The target was a DUF4404 family protein from Gammaproteobacteria, possibly a single domain of it.

Target sequence: MASRDLIILLQEFESKLADLEADDAEINQEVRDARHQLRELLSNPDKVPEPDQYLLNRLASVTEHFEAEHPVLTEWLSKLSDLFSRMGL

Starting minibinder sequence: SREDKEILRGVVRALRREVEEKEEEVEEEEGLTEEERRRNRRTLRNALDLVRIAKKMVAAASEDPGNIAPAAQAVAKIAPFVLALLPSL

In silico complex, binder last:
Amino acid sequence: MASRDLIILLQEFESKLADLEADDAEINQEVRDARHQLRELLSNPDKVPEPDQYLLNRLASVTEHFEAEHPVLTEWLSKLSDLFSRMGL
Amino acid sequence: SREDKEILRGVVRALRREVEEKEEEVEEEEGLTEEERRRNRRTLRNALDLVRIAKKMVAAASEDPGNIAPAAQAVAKIAPFVLALLPSL
């Protein structure tokens, strides 16, 4: 179960996503999807999700997009993915 | 563990670096209208606000080891959005 402090920060994250408007329709759709997932999570706080395959797939996708020109960023994103593997995901 | 916290801090630092490098690149752009400059500033502020939220979640993990797993999840959810905003500039 996420701590009360993290629940408040997840609410702040959802609120920030509500303020986002991009010129790209695909990005705006991803924002709407993420807000839906966050609202579902916040409505059922006892079911704080374990990291799942969707999250790992998102990290891999982002890492691939930035790999060639952003080596420091992709190194840290890979370490984050390894962290999830150590947590049994 | 200390390694896990360092990974989370490293991810946040890498995200902030990417936003700051993009901000410098955009500031050097010439021929932008005032509306384009306002949009760029709004997008960069949104990206920095997301990084600030991620940093707070990592700080919560530093204060309570029980927060490491949920903080890692939150950072992993935030990172794709920060990075999706940058190409729109």

All structures and outcomes below came from a structural model and, though plausible, were not verified by experiment.

## Candidate 1

E6D+F81W came out behind the starting design, the initial parent, in the prediction. Binder position 6 only grazed target Trp76 with either acid. In binder helix 3, Trp81 kept the phenylalanine's contacts with target Phe13, Leu17, Glu30, Val31 and Ala34, while binder Arg39 lost its salt bridge to target Asp23. The larger ring may have fitted less comfortably, but neither substitution was tested alone.

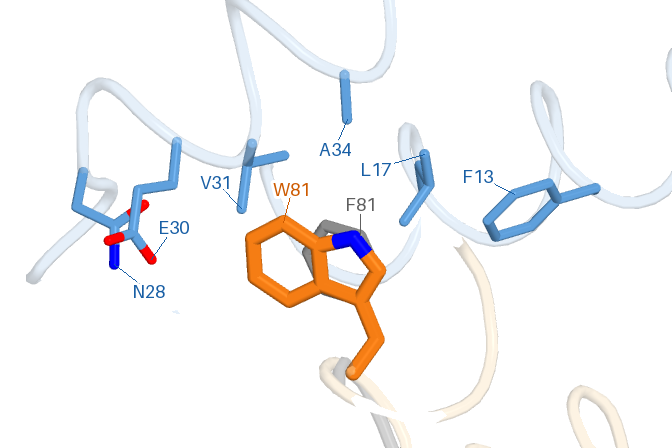
F81W near target Phe13, Leu17 and Val31, with the old side chain gray, the new one orange and target residues blue. These views use one predicted model apiece and draw its polar contacts as dashes; the text follows the consensus of the predictions, so the two can differ.

## Candidate 2

With L8D, the design came out far behind the parent in the prediction. Leu8, in binder helix 1, had rested against target Leu83, whereas the variant could not be placed reliably on the target. A charged carboxylate probably suited this nonpolar surface poorly, and aspartate also tends to weaken helices.

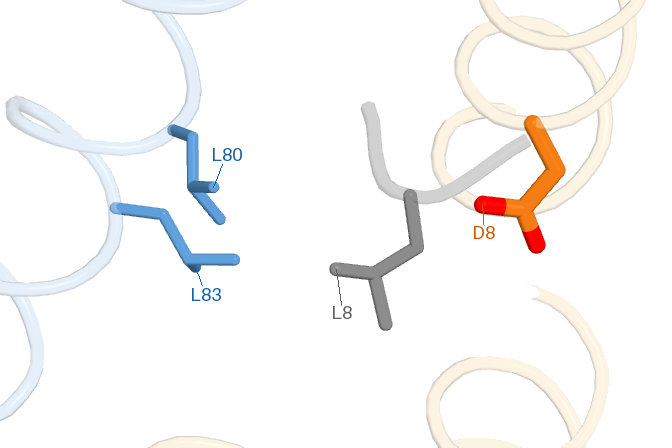
L8D near target Leu80 and Leu83, with the variant superimposed on the parent's pose.

## Candidate 3

The prediction put V75S behind the parent. Both valine and serine at this helix 3 position made only marginal contact with target Leu80, and binder Leu15 gained contact with target Leu73. These contacts did not explain the decline; valine may have supported the binder's own core.

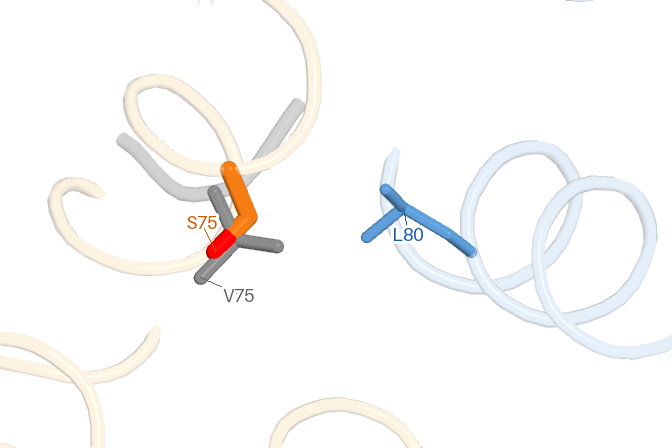
V75S beside target Leu80.

## Candidate 4

G10V came out behind in the prediction. Gly10, in binder helix 1, had scarcely reached target Trp76. Valine lay against that ring, as binder Ile7 now did, but binder Ala14 lost its contact with it. The branched side chain possibly disturbed the helix's close approach to the target.

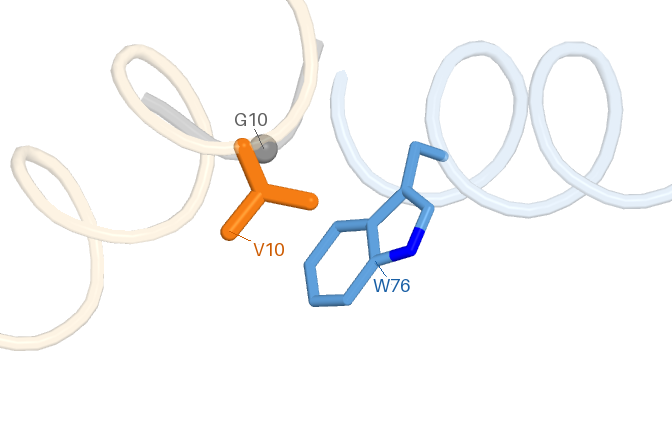
G10V beside target Trp76.

## Candidate 5

E18V came out ahead in the prediction and became the parent. In binder helix 1, valine gave up the glutamate's hydrogen bond to target His70 but stayed against His70 and Leu73. Binder Ile7 and Leu15 gained contacts with target Leu80 and Leu73, respectively, and binder Asn67 bonded to the backbone of target Ser3, although binder Ala14 left target Trp76. Removing a charge from a partly nonpolar site may have outweighed the lost bond.

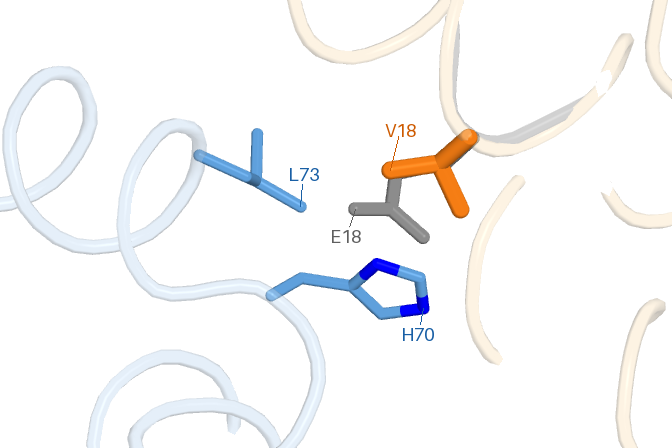
E18V beside target His70 and Leu73.

## Candidate 6

L15S+P87S came out ahead in the prediction, and both substitutions were carried forward. In binder helix 1, Ser15 largely gave up the leucine's contact with target Leu73; in helix 3, Ser87 brushed target Phe66, where proline had lacked a consistent partner. Binder Val11, Ala14 and Ala76 newly met target Leu77, Val72 and Leu80, respectively, while binder Leu83 left target Val62. The helices may have settled more favorably, but neither substitution could be credited individually.

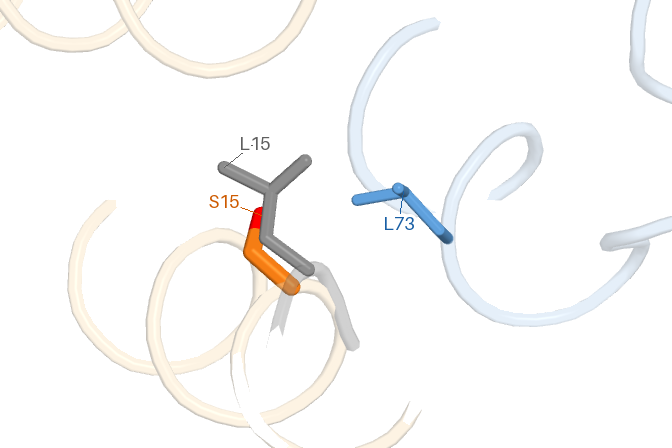
L15S beside target Leu73.

## Candidate 7

V18A came out level with the parent in the prediction and was not retained. Alanine lost the valine's packing against target His70 and Leu73, while binder Ala79 and Ser87 gained contacts with target Leu77 and Phe66, respectively. The earlier benefit at position 18 therefore probably owed more to removing glutamate than to adding valine.

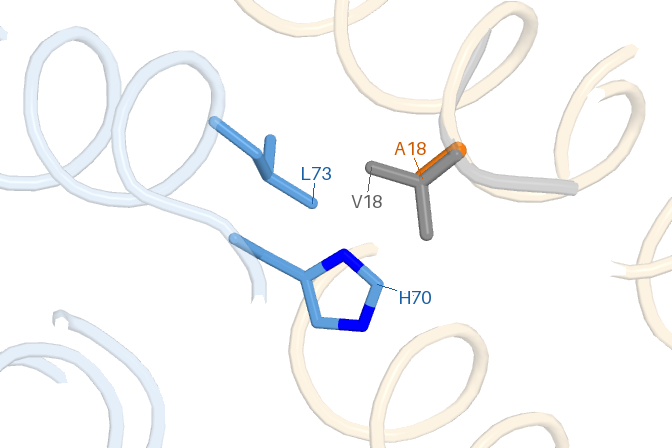
V18A beside target His70 and Leu73.

## Candidate 8

The prediction placed Q73R+K77L ahead, making it the new parent. In binder helix 3, Arg73 gave up the glutamine's backbone hydrogen bond to target Pro49 and its contact with Pro51, and lay along target Leu41, Leu55 and Phe84. Leu77 lost the lysine's hydrogen bond to target Gln37 but still touched Phe13 and Gln37, and added Leu38 and Leu55. Leucine plausibly suited these hydrophobic surroundings better than a charged amine, although its effect was not isolated.

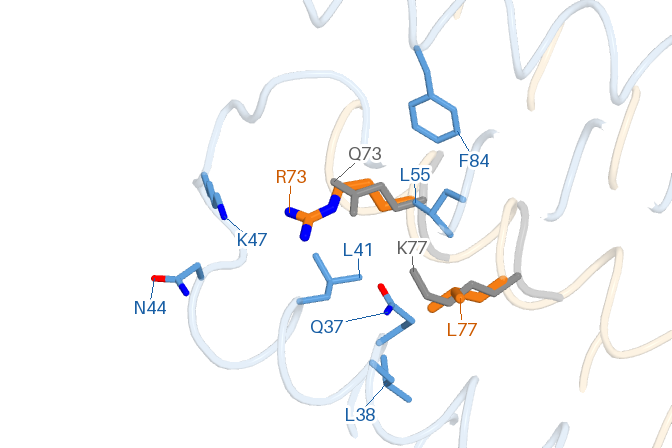
Q73R+K77L among target Gln37, Leu38, Leu41, Leu55 and Phe84.

## Candidate 9

G10S+A76V came out far behind in the prediction. In the parent, binder Gly10 lay just within reach of target Trp76, and Ala76, in binder helix 3, sat against target Leu59 and Phe84. The variant yielded no dependable binding arrangement. Both substitutions enlarged small residues, so crowding at either site could have been responsible.

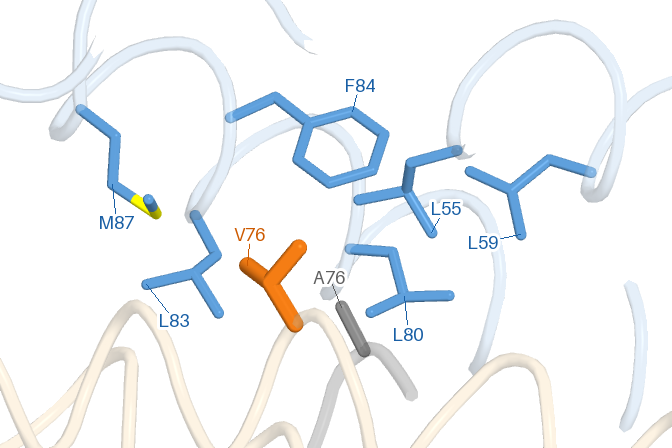
A76V near target Leu55, Leu59, Leu80 and Phe84.

## Candidate 10

M57L left the prediction essentially unchanged, so methionine stayed. Met57, in binder helix 2, had spanned target Leu6, Leu9, Leu10 and Phe13, whereas the shorter leucine reached only Leu9. Binder Lys56 regained a salt bridge with target Glu12, which may have offset the lost packing.

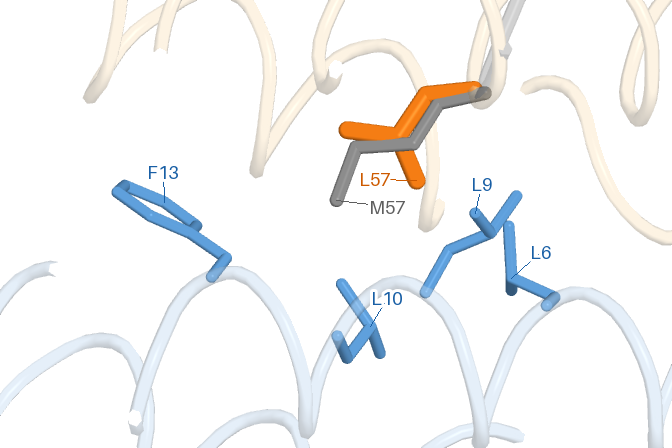
M57L near target Leu6, Leu9, Leu10 and Phe13.

## Candidate 11

For V75Y+L83R, the prediction came out far behind that for the parent. In binder helix 3, Val75 had only skimmed target Leu80, while Leu83 had nestled against target Phe66, His70 and Leu73. The model could not dock the variant with confidence. Tyrosine may have crowded the binder's core, or arginine may have brought charge into a largely nonpolar patch; the causes could not be separated.

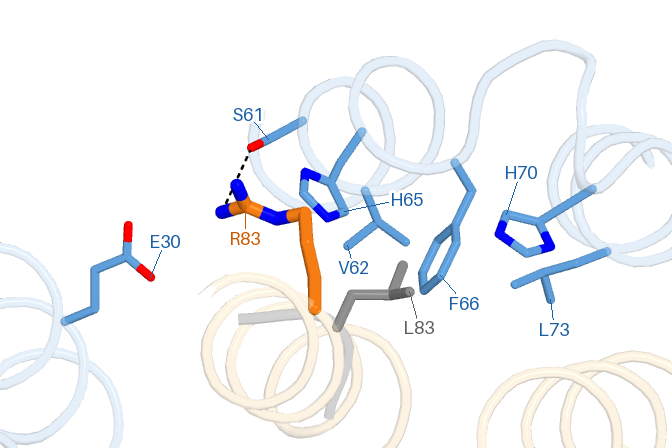
L83R near target Val62, Phe66, His70 and Leu73.

## Candidate 12

F81L came out ahead in the prediction and was adopted. Binder Phe81 had contacted target Leu17, Leu20, Ile27, Glu30 and Val31; leucine kept Glu30 and Val31 and traded the rest for Phe13 and Ala34. Binder Ala74 also reached target Phe13, binder Ile53 met target Lys16, and binder Lys56 paired with target Glu12. A smaller hydrophobic side chain may have let helix 3 seat better, consistent with the earlier decline of the candidate containing Trp81.

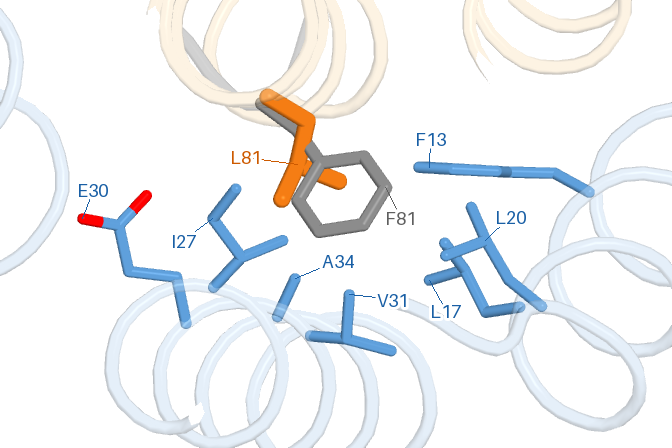
F81L among target Phe13, Leu17, Glu30, Val31 and Ala34.

## Candidate 13

In the prediction, N67E came out behind the parent. Glutamate at this helix 3 position preserved the asparagine's hydrogen bonds to target Ser3, including its backbone, but packed against Ser3 instead of Leu6. Binder Leu77 also lost contact with target Leu38. The longer, charged side chain apparently kept the polar contacts at the expense of nonpolar ones.

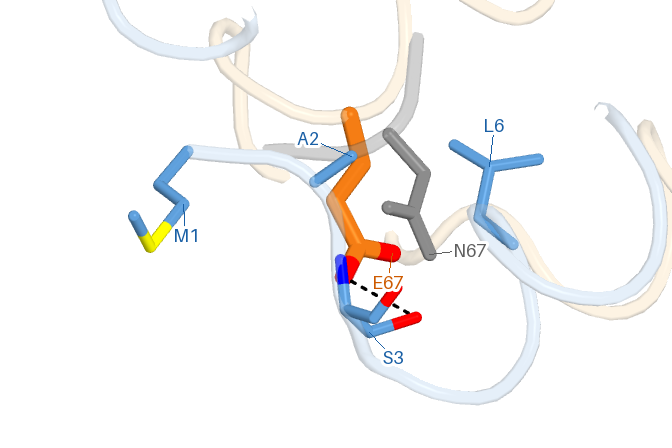
N67E near target Ser3 and Leu6.

## Candidate 14

L83Y came out behind in the prediction. Binder Tyr83 kept the leucine's contact with target Phe66 but exchanged His70 and Leu73 for Val62 and His65, hydrogen-bonding to the latter. Binder Arg73 also lost contact with target Leu55. Neither the new bond nor small gains elsewhere appeared to compensate, suggesting that compact, nonpolar leucine fitted this site better.

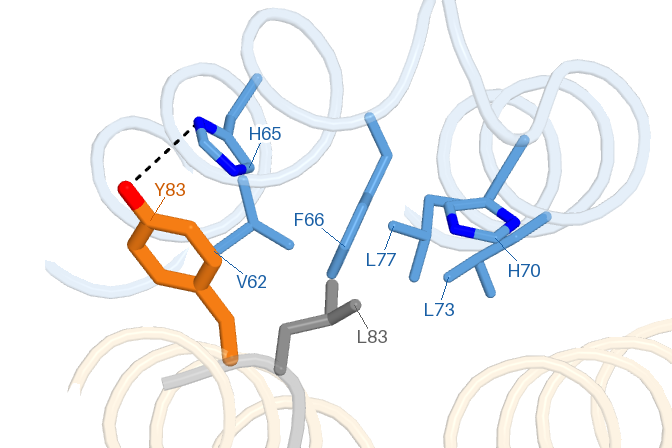
L83Y among target Val62, His65, Phe66, His70 and Leu73.

## Candidate 15

The prediction left G10F+S88M far behind the parent. Binder Phe10 spread over target Val72, Glu75, Trp76 and Lys79, where glycine had hardly made contact. Near the end of helix 3, Met88 met target Glu26 and Ile27, whereas serine had no persistent partner. Despite other new contacts, binder Ile7, Val11 and Ala14 lost target Leu80, Leu77 and Leu73, respectively. This pattern suggested that the ring displaced helix 1, though Phe10 was not tested alone.

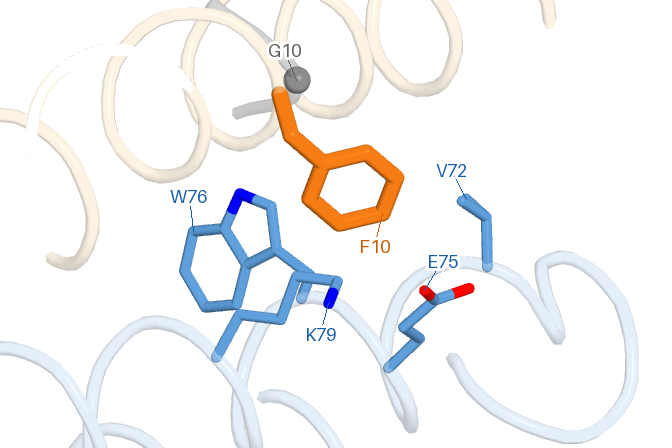
G10F beside target Val72, Glu75, Trp76 and Lys79.

## Candidate 16

S88L came out even with the parent in the prediction and was not kept. Unlike serine, binder Leu88 reached target Glu26 and Ile27, but this peripheral contact seemed to add little. Its tolerance pointed indirectly to Phe10 as the likelier problem in the preceding candidate.

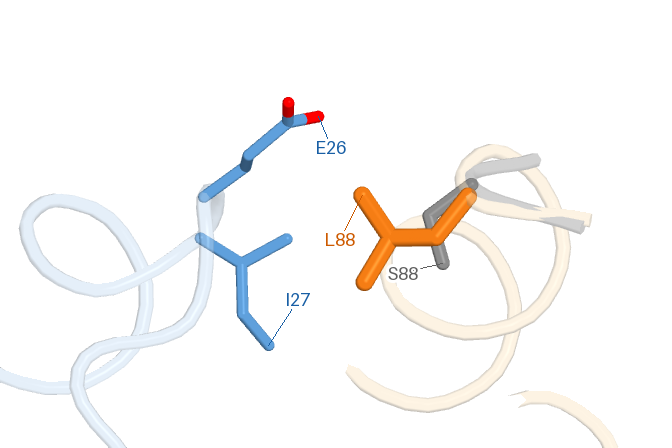
S88L beside target Glu26 and Ile27.

## Candidate 17

K56R made no appreciable difference in the prediction, and lysine remained. In binder helix 2, both residues lay against target Leu9 and formed a salt bridge with target Glu12. Either long, positively charged side chain appeared adequate.

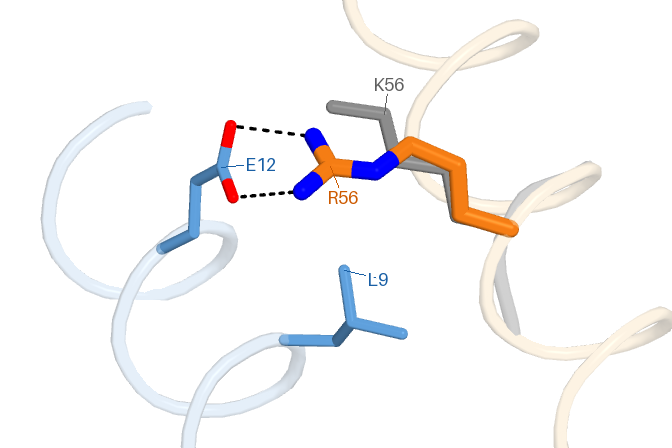
K56R beside target Leu9 and Glu12.

## Candidate 18

With E6W, the design came out neither ahead nor behind in the prediction, and the parent stood. Binder Glu6, in helix 1, had only brushed target Trp76, whereas tryptophan rested on Trp76 and Lys79. Added bulk was tolerated, presumably because this position lay at the rim, but brought no evident benefit.

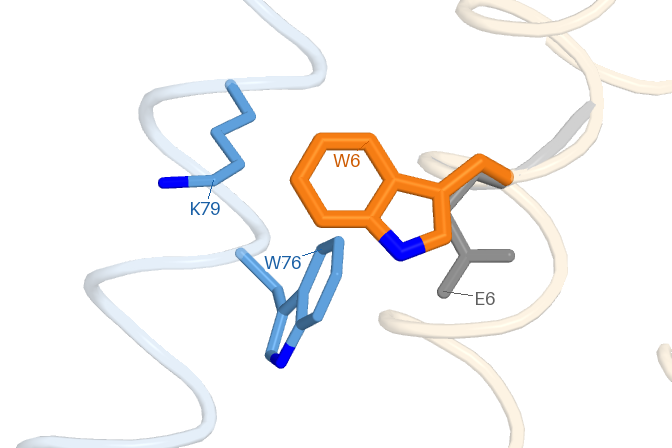
E6W beside target Trp76 and Lys79.

## Candidate 19

R73K came out on a par with the parent in the prediction and was not adopted. Binder Lys73 kept the arginine's contacts with target Leu41 and Leu55, lost Phe84 and formed a salt bridge with target Asp52. The exchange of packing for an ion pair appeared roughly neutral.

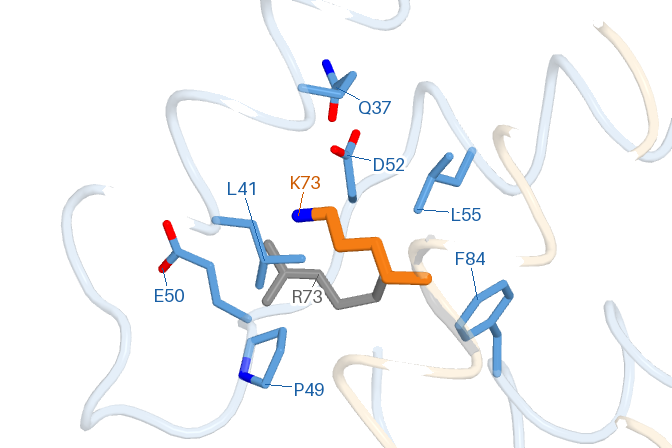
R73K near target Leu41, Asp52, Leu55 and Phe84.

## Resulting design and interface preferences

The best design was candidate 12, carrying L15S+E18V+Q73R+K77L+F81L+P87S. It came out far ahead of the starting design in the prediction, with a confidently modelled interface.

Its sequence: SREDKEILRGVVRASRRVVEEKEEEVEEEEGLTEEERRRNRRTLRNALDLVRIAKKMVAAASEDPGNIAPAARAVALIAPLVLALLSSL

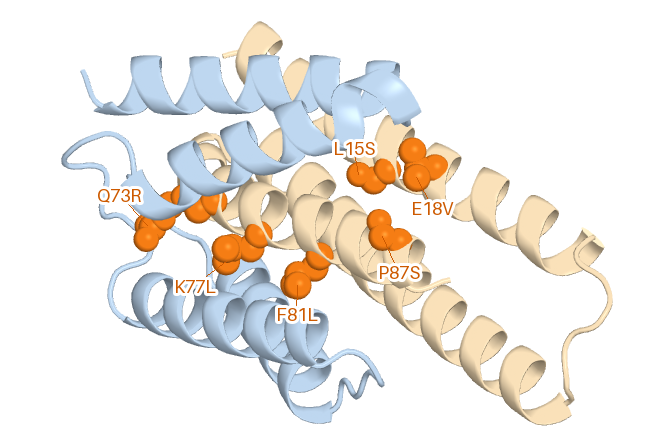
The whole complex, with the target pale blue, the binder pale orange and side chains differing from the start shown as orange spheres.

The predictions favored a broad hydrophobic interface built from moderately sized side chains. In binder helix 3, leucines suited position 77 (against target Phe13, Leu38 and Leu55), position 81 (against target Phe13, Val31 and Ala34) and position 83 (against target Phe66 and Leu73). In helix 1, Ile7, Val11 and Ala14 covered the target stretch from Val72 to Leu83, and position 18 preferred a small, uncharged residue. In helix 2, Leu50, Ile53 and Met57 converged on target Phe13, with leucine tolerated at 57.

Polar groups served around this core. Binder Asp4 paired with target Arg86, binder Asn46 and Asp49 with target Lys16, and binder Asn67 with target Ser3. Lysine and arginine were equally acceptable at binder positions 56 and 73.

The predictions disfavored acids at binder positions 8, 18 and 67, serine at 75, tyrosine at 83 and enlargement of Gly10. Large aromatics at 81 were also less favored, while evidence against Val76, Tyr75 and Arg83 came only from paired substitutions. Extra hydrophobic contact at positions 6 and 88 gave no predicted gain, so fit within the existing interface appeared to matter more than extending it.